# A nanobody against DFP79_2737, substitution by substitution

Our target is the UPF0102 protein DFP79_2737 from Marinomonas: MLKLLSSFKEKKHSNKRIKSGDQAEHFAAVFLERSGLRVIGRNFHSRYGEIDIICMEGDVVVFVEVKFRKNHSRGKAIESITPSKLNKILLTAQFWIKKHKHEHSPIRFDAVTFDQTIDENSLNWFKAII

Our starting nanobody, numbered sequentially rather than by an antibody scheme, is: QVQLVESGGSLVQPGGSLRLSCAASGRTSSINVMGWFRQAPGKEREFVAAILLLIDRANYADSAKGRFTLSRDNTKNTVYLQMNSLKPDDTAVYYCAASENPMSSLNPDGYDYWGQGTQVTVSS

Backbone model:
Amino acid sequence: MLKLLSSFKEKKHSNKRIKSGDQAEHFAAVFLERSGLRVIGRNFHSRYGEIDIICMEGDVVVFVEVKFRKNHSRGKAIESITPSKLNKILLTAQFWIKKHKHEHSPIRFDAVTFDQTIDENSLNWFKAII
Amino acid sequence: QVQLVESGGSLVQPGGSLRLSCAASGRTSSINVMGWFRQAPGKEREFVAAILLLIDRANYADSAKGRFTLSRDNTKNTVYLQMNSLKPDDTAVYYCAASENPMSSLNPDGYDYWGQGTQVTVSS
């Protein structure tokens, strides 16, 4: 009875320890919805990579990469999105587009970044990064 | 390292059509985006169209949508800009551009390689 709840609590604590990237992604999803986008997918996976958030803005399919950089001494979070990462995002998006039959939809690629902290003051939304 | 050669610029009447070509040579396997920009006298270079080569998908400036079509020949490292319903405002030097980095493909500063340009003149 109460021991079952204790066991459940222990699993939640374990999950919470790994979570800065997941916290950033969740915050970004909430922010994007408040901004008028409709979140229609998260963590879409392909053999080439992953897309963190997928939204609709009207008829436009928006693929969103989320980055958090705690320490500015290594550059800003947007600068960590490399050409190699962009190519993986493009290939993964193409799989999603084919799977969901959006071949004729306009598409856009955005980034949401957080520098140092995960909050609205640290959030930067970069539209059309590709 | 990469050379871009435009061709096809000409004098045409309003309402006419023209097809521009851009042939890429050299170390082309690393190129991920190719695009077209244009510059009228006294104006800044502006985006016209670009294609993301990895996924074969084109984007267009608002001024080009519905009139211009970007396509390519995968076997010849060549992109084409089909321009229909041409207007005097389309008069410009058209430049082909290419980059390894697809980031900011709408921004001329994001491109590493440029052609010499081909003149398009639409006379009223």

All the structures here are computer models, and every effect on binding is predicted from them rather than measured.

## The CDR loops against the target's helix and strand

We begin with R57W, in the nanobody's CDR2, and it is predicted to impair binding severely. In the starting design, R57 lies against target I107, on a strand, and hydrogen-bonds to the backbone of target E103 and S105 in the loop just before it. Arginine suits that job, with hydrogen-bond donors at the end of a long, flexible chain. Tryptophan's rigid ring probably cannot reach the same atoms, though the variant has no reliable pose in which to check. The parent sequence, meaning our best design so far, stays as it is.

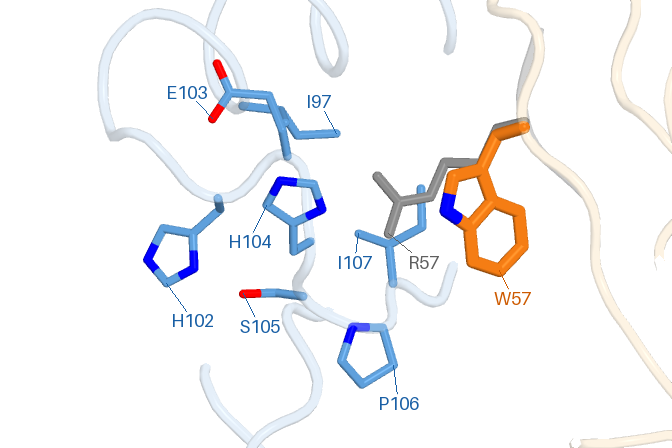
R57W is laid onto the parent's pose, with the old side chain in gray, the new one in orange, and target residues including E103, S105 and I107 in blue. Here and below, any dashes link polar atoms that lie close in one sampled model; the discussion ignores those that don't recur across predictions.

The second trial pairs L54Y in CDR2 with P102L in CDR3, and the prediction is greatly impaired binding. Both original residues sit on a target helix: L54 against target N87 and L91, and P102 against target L86 and L90. Each replacement is larger, and losing proline also frees the loop's backbone. Crowding is plausible, but the model cannot place this variant with confidence, and we cannot say which substitution is responsible.

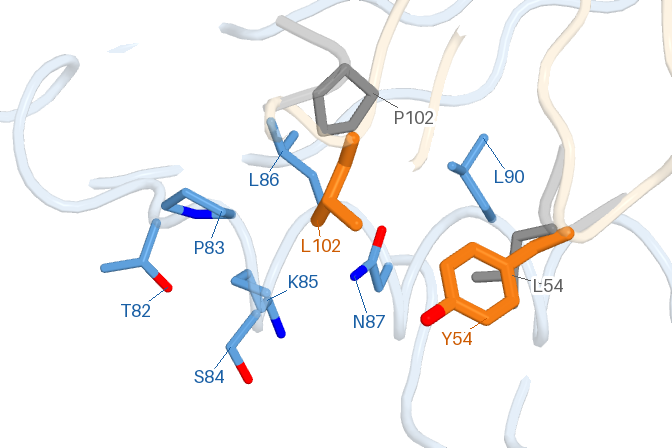
P102L and L54Y are overlaid on the parent's pose near target L86, N87 and L90.

Next we change all three loops, with N32R, R57Q and N101H. Together they are predicted to impair binding sharply. In the parent sequence, N32 in CDR1 only grazes target N87, while N101 in CDR3 rests on target P83. Glutamine at 57 can still donate hydrogen bonds, but it is shorter than arginine and uncharged, so it may fall short of the target's backbone. With no settled pose, any of the three could be at fault.

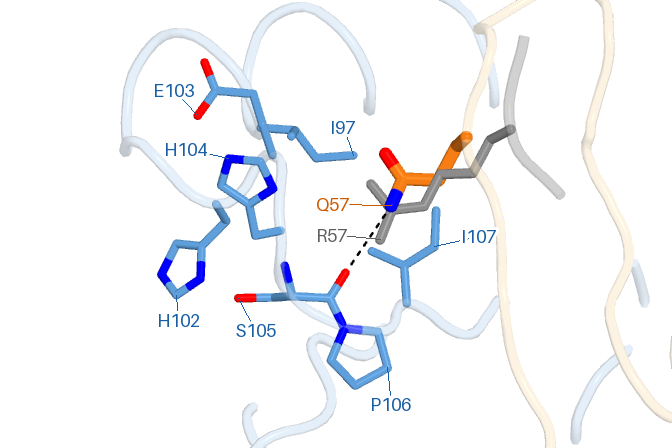
R57Q appears beside target E103, S105 and I107.

What about L52K with N101L? Here too, binding is predicted to be heavily impaired. The nanobody's L52, in CDR2, makes a hydrophobic contact with target I130, and lysine would bring a charge to that spot. Leucine at 101 does the reverse, removing a polar amide beside target P83. Either could matter, and no dependable complex emerges to tell us which.

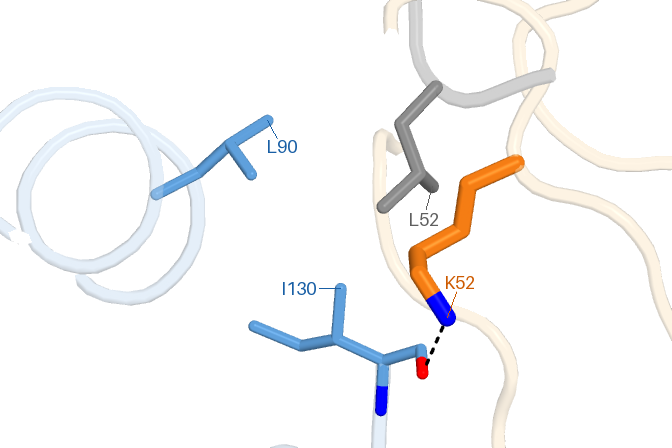
L52K is shown with target L90 and I130.

Trial five makes N101D alone, which is predicted to impair binding severely. Aspartate has almost the shape of asparagine, so size is an unlikely explanation. It does add a negative charge and remove a hydrogen-bond donor, right where N101 meets the nonpolar ring of target P83. We might infer that the charge is poorly accommodated there, although the variant's placement is too uncertain to show it.

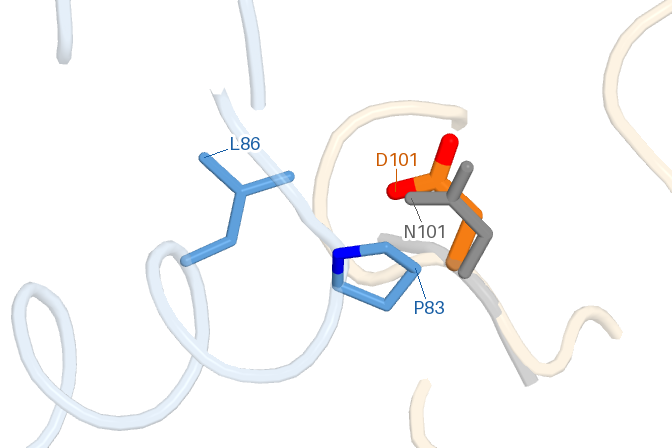
N101D is superimposed on the parent's pose next to target P83 and L86.

Back in CDR2, R57S is predicted to impair binding by a wide margin. Serine is polar, but presumably much too short to lie along target I107 and reach the backbone of target E103 and S105. Again there is no trustworthy pose. Notice that a very large replacement and a very small one have now fared alike, which suggests that arginine offers more than bulk.

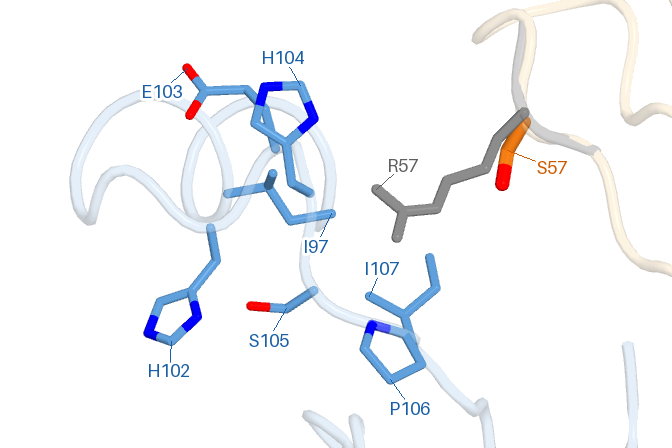
R57S is laid onto the parent's pose among target residues including E103, S105 and I107.

Now take I55D together with N101D. The pair is predicted to impair binding greatly, and the model finds no convincing arrangement. In the parent sequence, I55 in CDR2 nestles against target L90 and Q94, and its backbone hydrogen-bonds to that glutamine. Burying a carboxylate there should be costly. But N101D was already very damaging alone, so this trial tells us little about position 55.

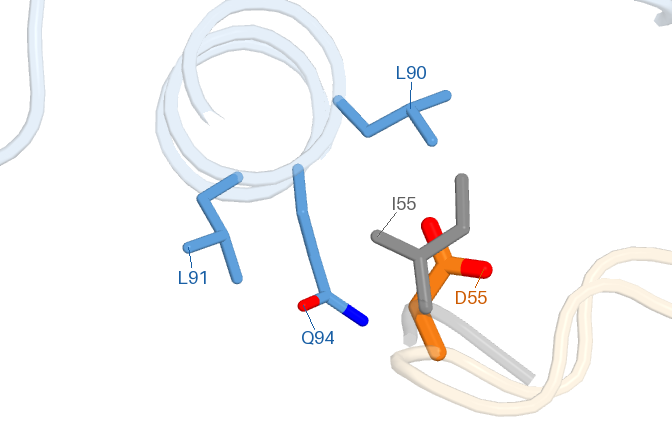
I55D is overlaid on the parent's pose, facing target L90, L91 and Q94.

Trial eight, I55T, changes that position by itself, and strongly impaired binding is again the prediction. Threonine keeps isoleucine's branched shape and could in principle keep the backbone hydrogen bond to target Q94. However, it is smaller and presents a hydroxyl where there was hydrocarbon. The likely loss is hydrophobic contact with target L90, though we have no firm pose to confirm that. Our parent sequence is still the starting design.

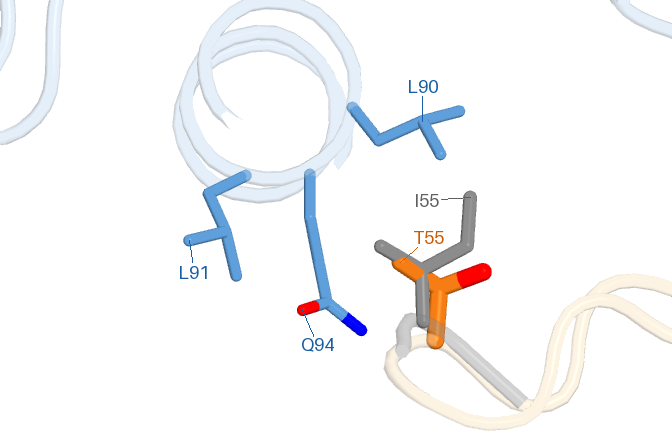
I55T is set on the parent's pose beside target L90, L91 and Q94.

## The target's C-terminal end and the neighboring surface

Trial nine is S104N, in CDR3, and it is predicted to improve binding. The original serine makes a backbone-to-backbone hydrogen bond with target I129, and the asparagine makes the same one. The contacts therefore do not explain the gain. A side chain can influence which shapes its backbone prefers, but that is only a possibility here. We carry S104N forward into the new parent sequence.

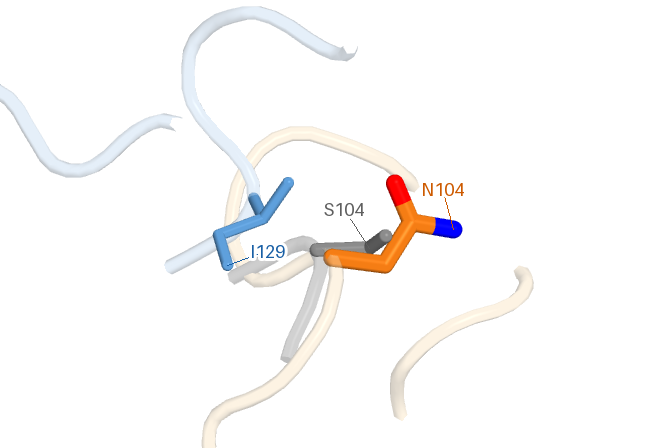
S104N is shown alongside target I129.

On that background come three aromatic substitutions, N32Y, I55W and R57F, which are predicted to impair binding drastically. In this parent, N32 brushes target N87, I55 fits against target L90, L91 and Q94, and R57 still holds the backbone of target E103 and S105. Tryptophan may be too bulky against the helix, and phenylalanine's side chain cannot make arginine's hydrogen bonds. The variant has no reliable placement, so we cannot apportion the loss.

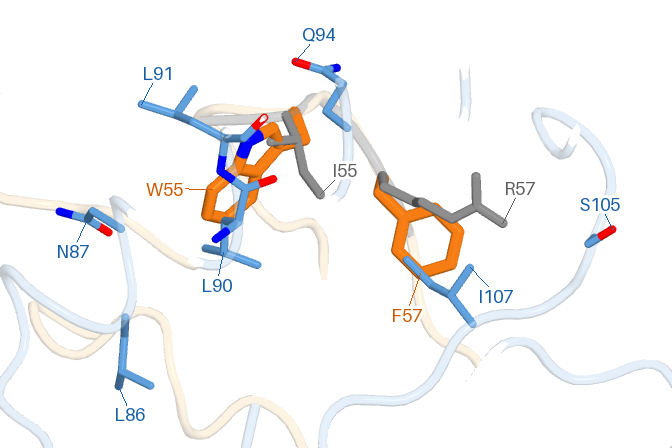
I55W and R57F are laid onto the parent's pose near target L90, L91, Q94, S105 and I107.

Next is S105A in the nanobody's CDR3. It is predicted to impair binding. The serine only skims target I129 and I130, whereas the alanine settles against target I130. So we gain a nonpolar contact and still get a poorer design. Perhaps the hydroxyl helps organize the loop, but the contacts themselves do not account for the result, and the parent sequence keeps its serine.

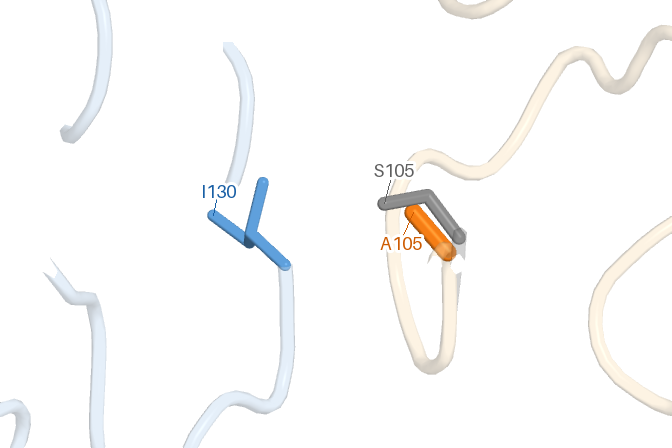
The nanobody's S105A appears next to target I130.

Trial twelve combines P102V with that same S105A, and this pair is predicted to improve binding greatly. Valine keeps proline's contacts with target L86 and L90 and also reaches target I130, which the nanobody's A105 now only grazes. Elsewhere, nanobody L54 loses its contact with target L91, and nanobody M103 loses its contact with target I129.

Because S105A alone was unfavorable on the same parent, the comparison points to valine, at least when alanine is present at 105. Its compact, branched side chain seems to bridge the helix and the target's C-terminal residue. Would leucine do as well? We saw P102L only alongside L54Y, so we cannot tell. Both P102V and S105A join the parent sequence.

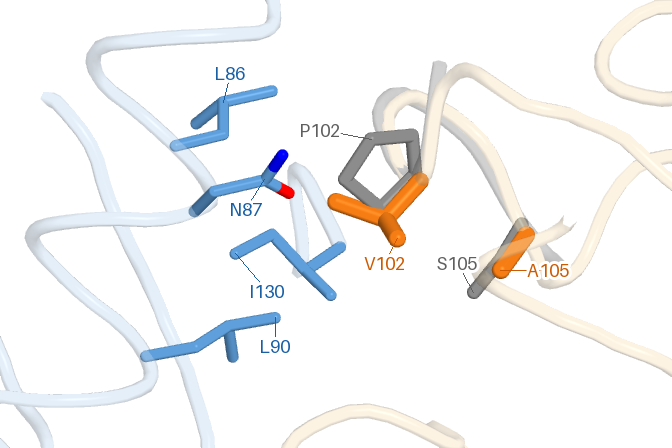
P102V and S105A are shown with target L86, N87, L90 and I130.

## CDR2 at the target's loop and strand

We return to CDR2 with R57M, and binding is predicted to be impaired. Methionine still lies against target I107, but the hydrogen bonds to the backbone of target E103 and S105 are gone. Nanobody L54 regains its contact with target L91, which is evidently not enough to compensate. Methionine mimics arginine's flexible stem without its charged tip, so this trial suggests that the tip itself contributes. We keep R57.

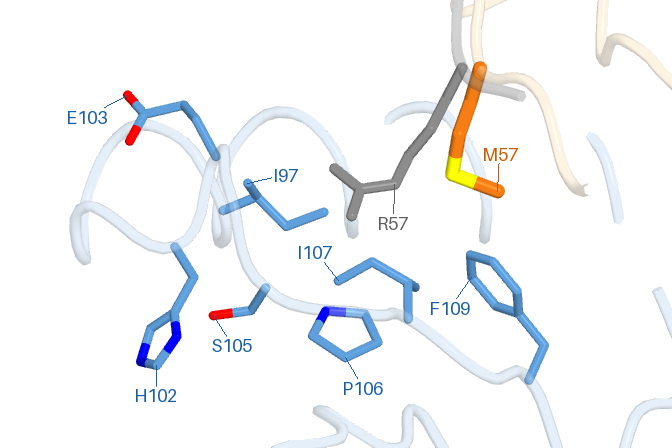
R57M is drawn with target residues including E103, S105, I107 and F109.

With R57L, the prediction is severely impaired binding. Leucine loses both the hydrogen bonding and the contact with target I107, leaving just a glancing touch on target F109. Compare that with methionine on the same parent: the unbranched chain preserves part of arginine's role, while the shorter, branched one preserves essentially none. Together with tryptophan and serine, these results suggest that this position needs reach, flexibility and hydrogen-bond donors at once.

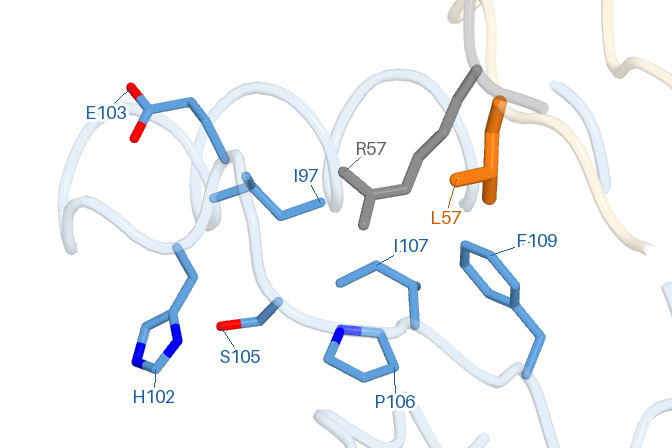
R57L is shown in the region of target E103, S105, I107 and F109.

## CDR3 along the target's tail

Trial fifteen makes N104G, L106G and N107L, all in CDR3, and the combination is predicted to improve binding. Glycine at 104 keeps the backbone hydrogen bond to target I129, as serine and asparagine did. Nanobody L106 had only a faint touch on target A128 and I130, and glycine there makes no lasting contact. Nanobody position 107 has no steady partner on the target before or after.

No new contact explains the improvement. The glycines may let the loop adopt a less strained shape, but that is conjecture, and no single substitution can take the credit. All three are carried forward.

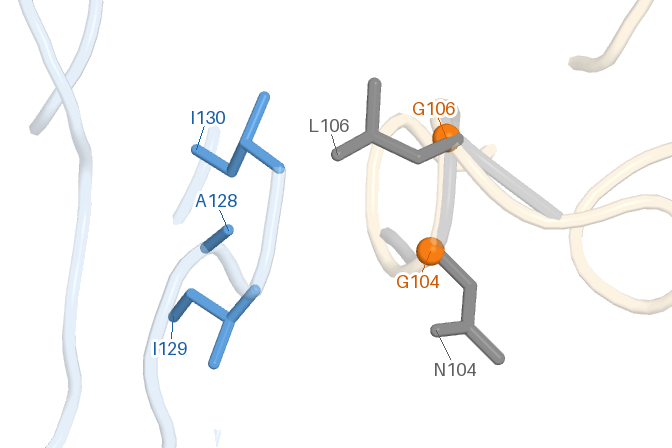
N104G and L106G appear beside target A128, I129 and I130.

## The interface as a whole

The best design overall carries P102V, S104G, S105A, L106G and N107L, all in CDR3. Its interface is modelled with confidence, and these substitutions together are predicted to improve binding greatly over the start.

Here is its sequence: QVQLVESGGSLVQPGGSLRLSCAASGRTSSINVMGWFRQAPGKEREFVAAILLLIDRANYADSAKGRFTLSRDNTKNTVYLQMNSLKPDDTAVYYCAASENVMGAGLPDGYDYWGQGTQVTVSS

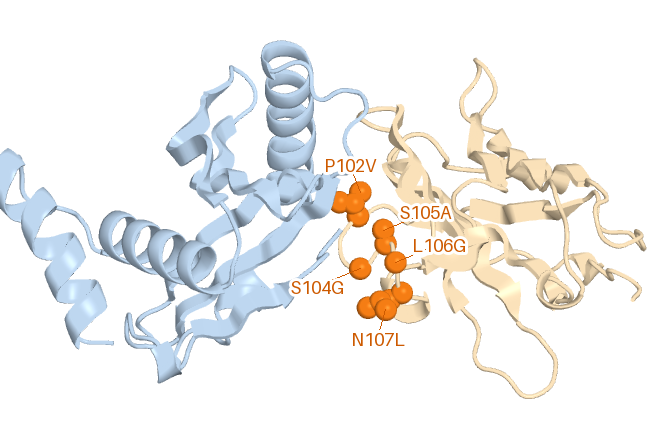
The whole final complex shows the target in pale blue and the nanobody in pale orange, with side chains that differ from the start as orange spheres.

So what does this target want? The predictions favor nonpolar side chains of moderate size over its helix and C-terminal end. Nanobody V102 spans target L86, L90 and I130, and nanobody I55 covers target L90, L91 and Q94 while its backbone hydrogen-bonds to that glutamine. Around them, L52 meets target I130, L54 meets target N87, and M103 meets target I81 and L86, although none of those three nanobody positions was changed alone.

The predictions also favor keeping the polar features: arginine at 57, stretching along target I107 to the backbone of target E103 and S105, and neutral asparagine at 101 beside target P83. At nanobody position 104, the backbone makes the bond to target I129, so no side chain is required for that contact.

Finally, the predictions argue against replacing R57, making position 55 polar, or putting a negative charge at 101. Bulky aromatics in CDR2 and a charge at 52 also look unfavorable, though that evidence comes mostly from combined substitutions. The favored approach is to preserve CDR2 and N101, and to look for gains in the stretch of CDR3 that follows.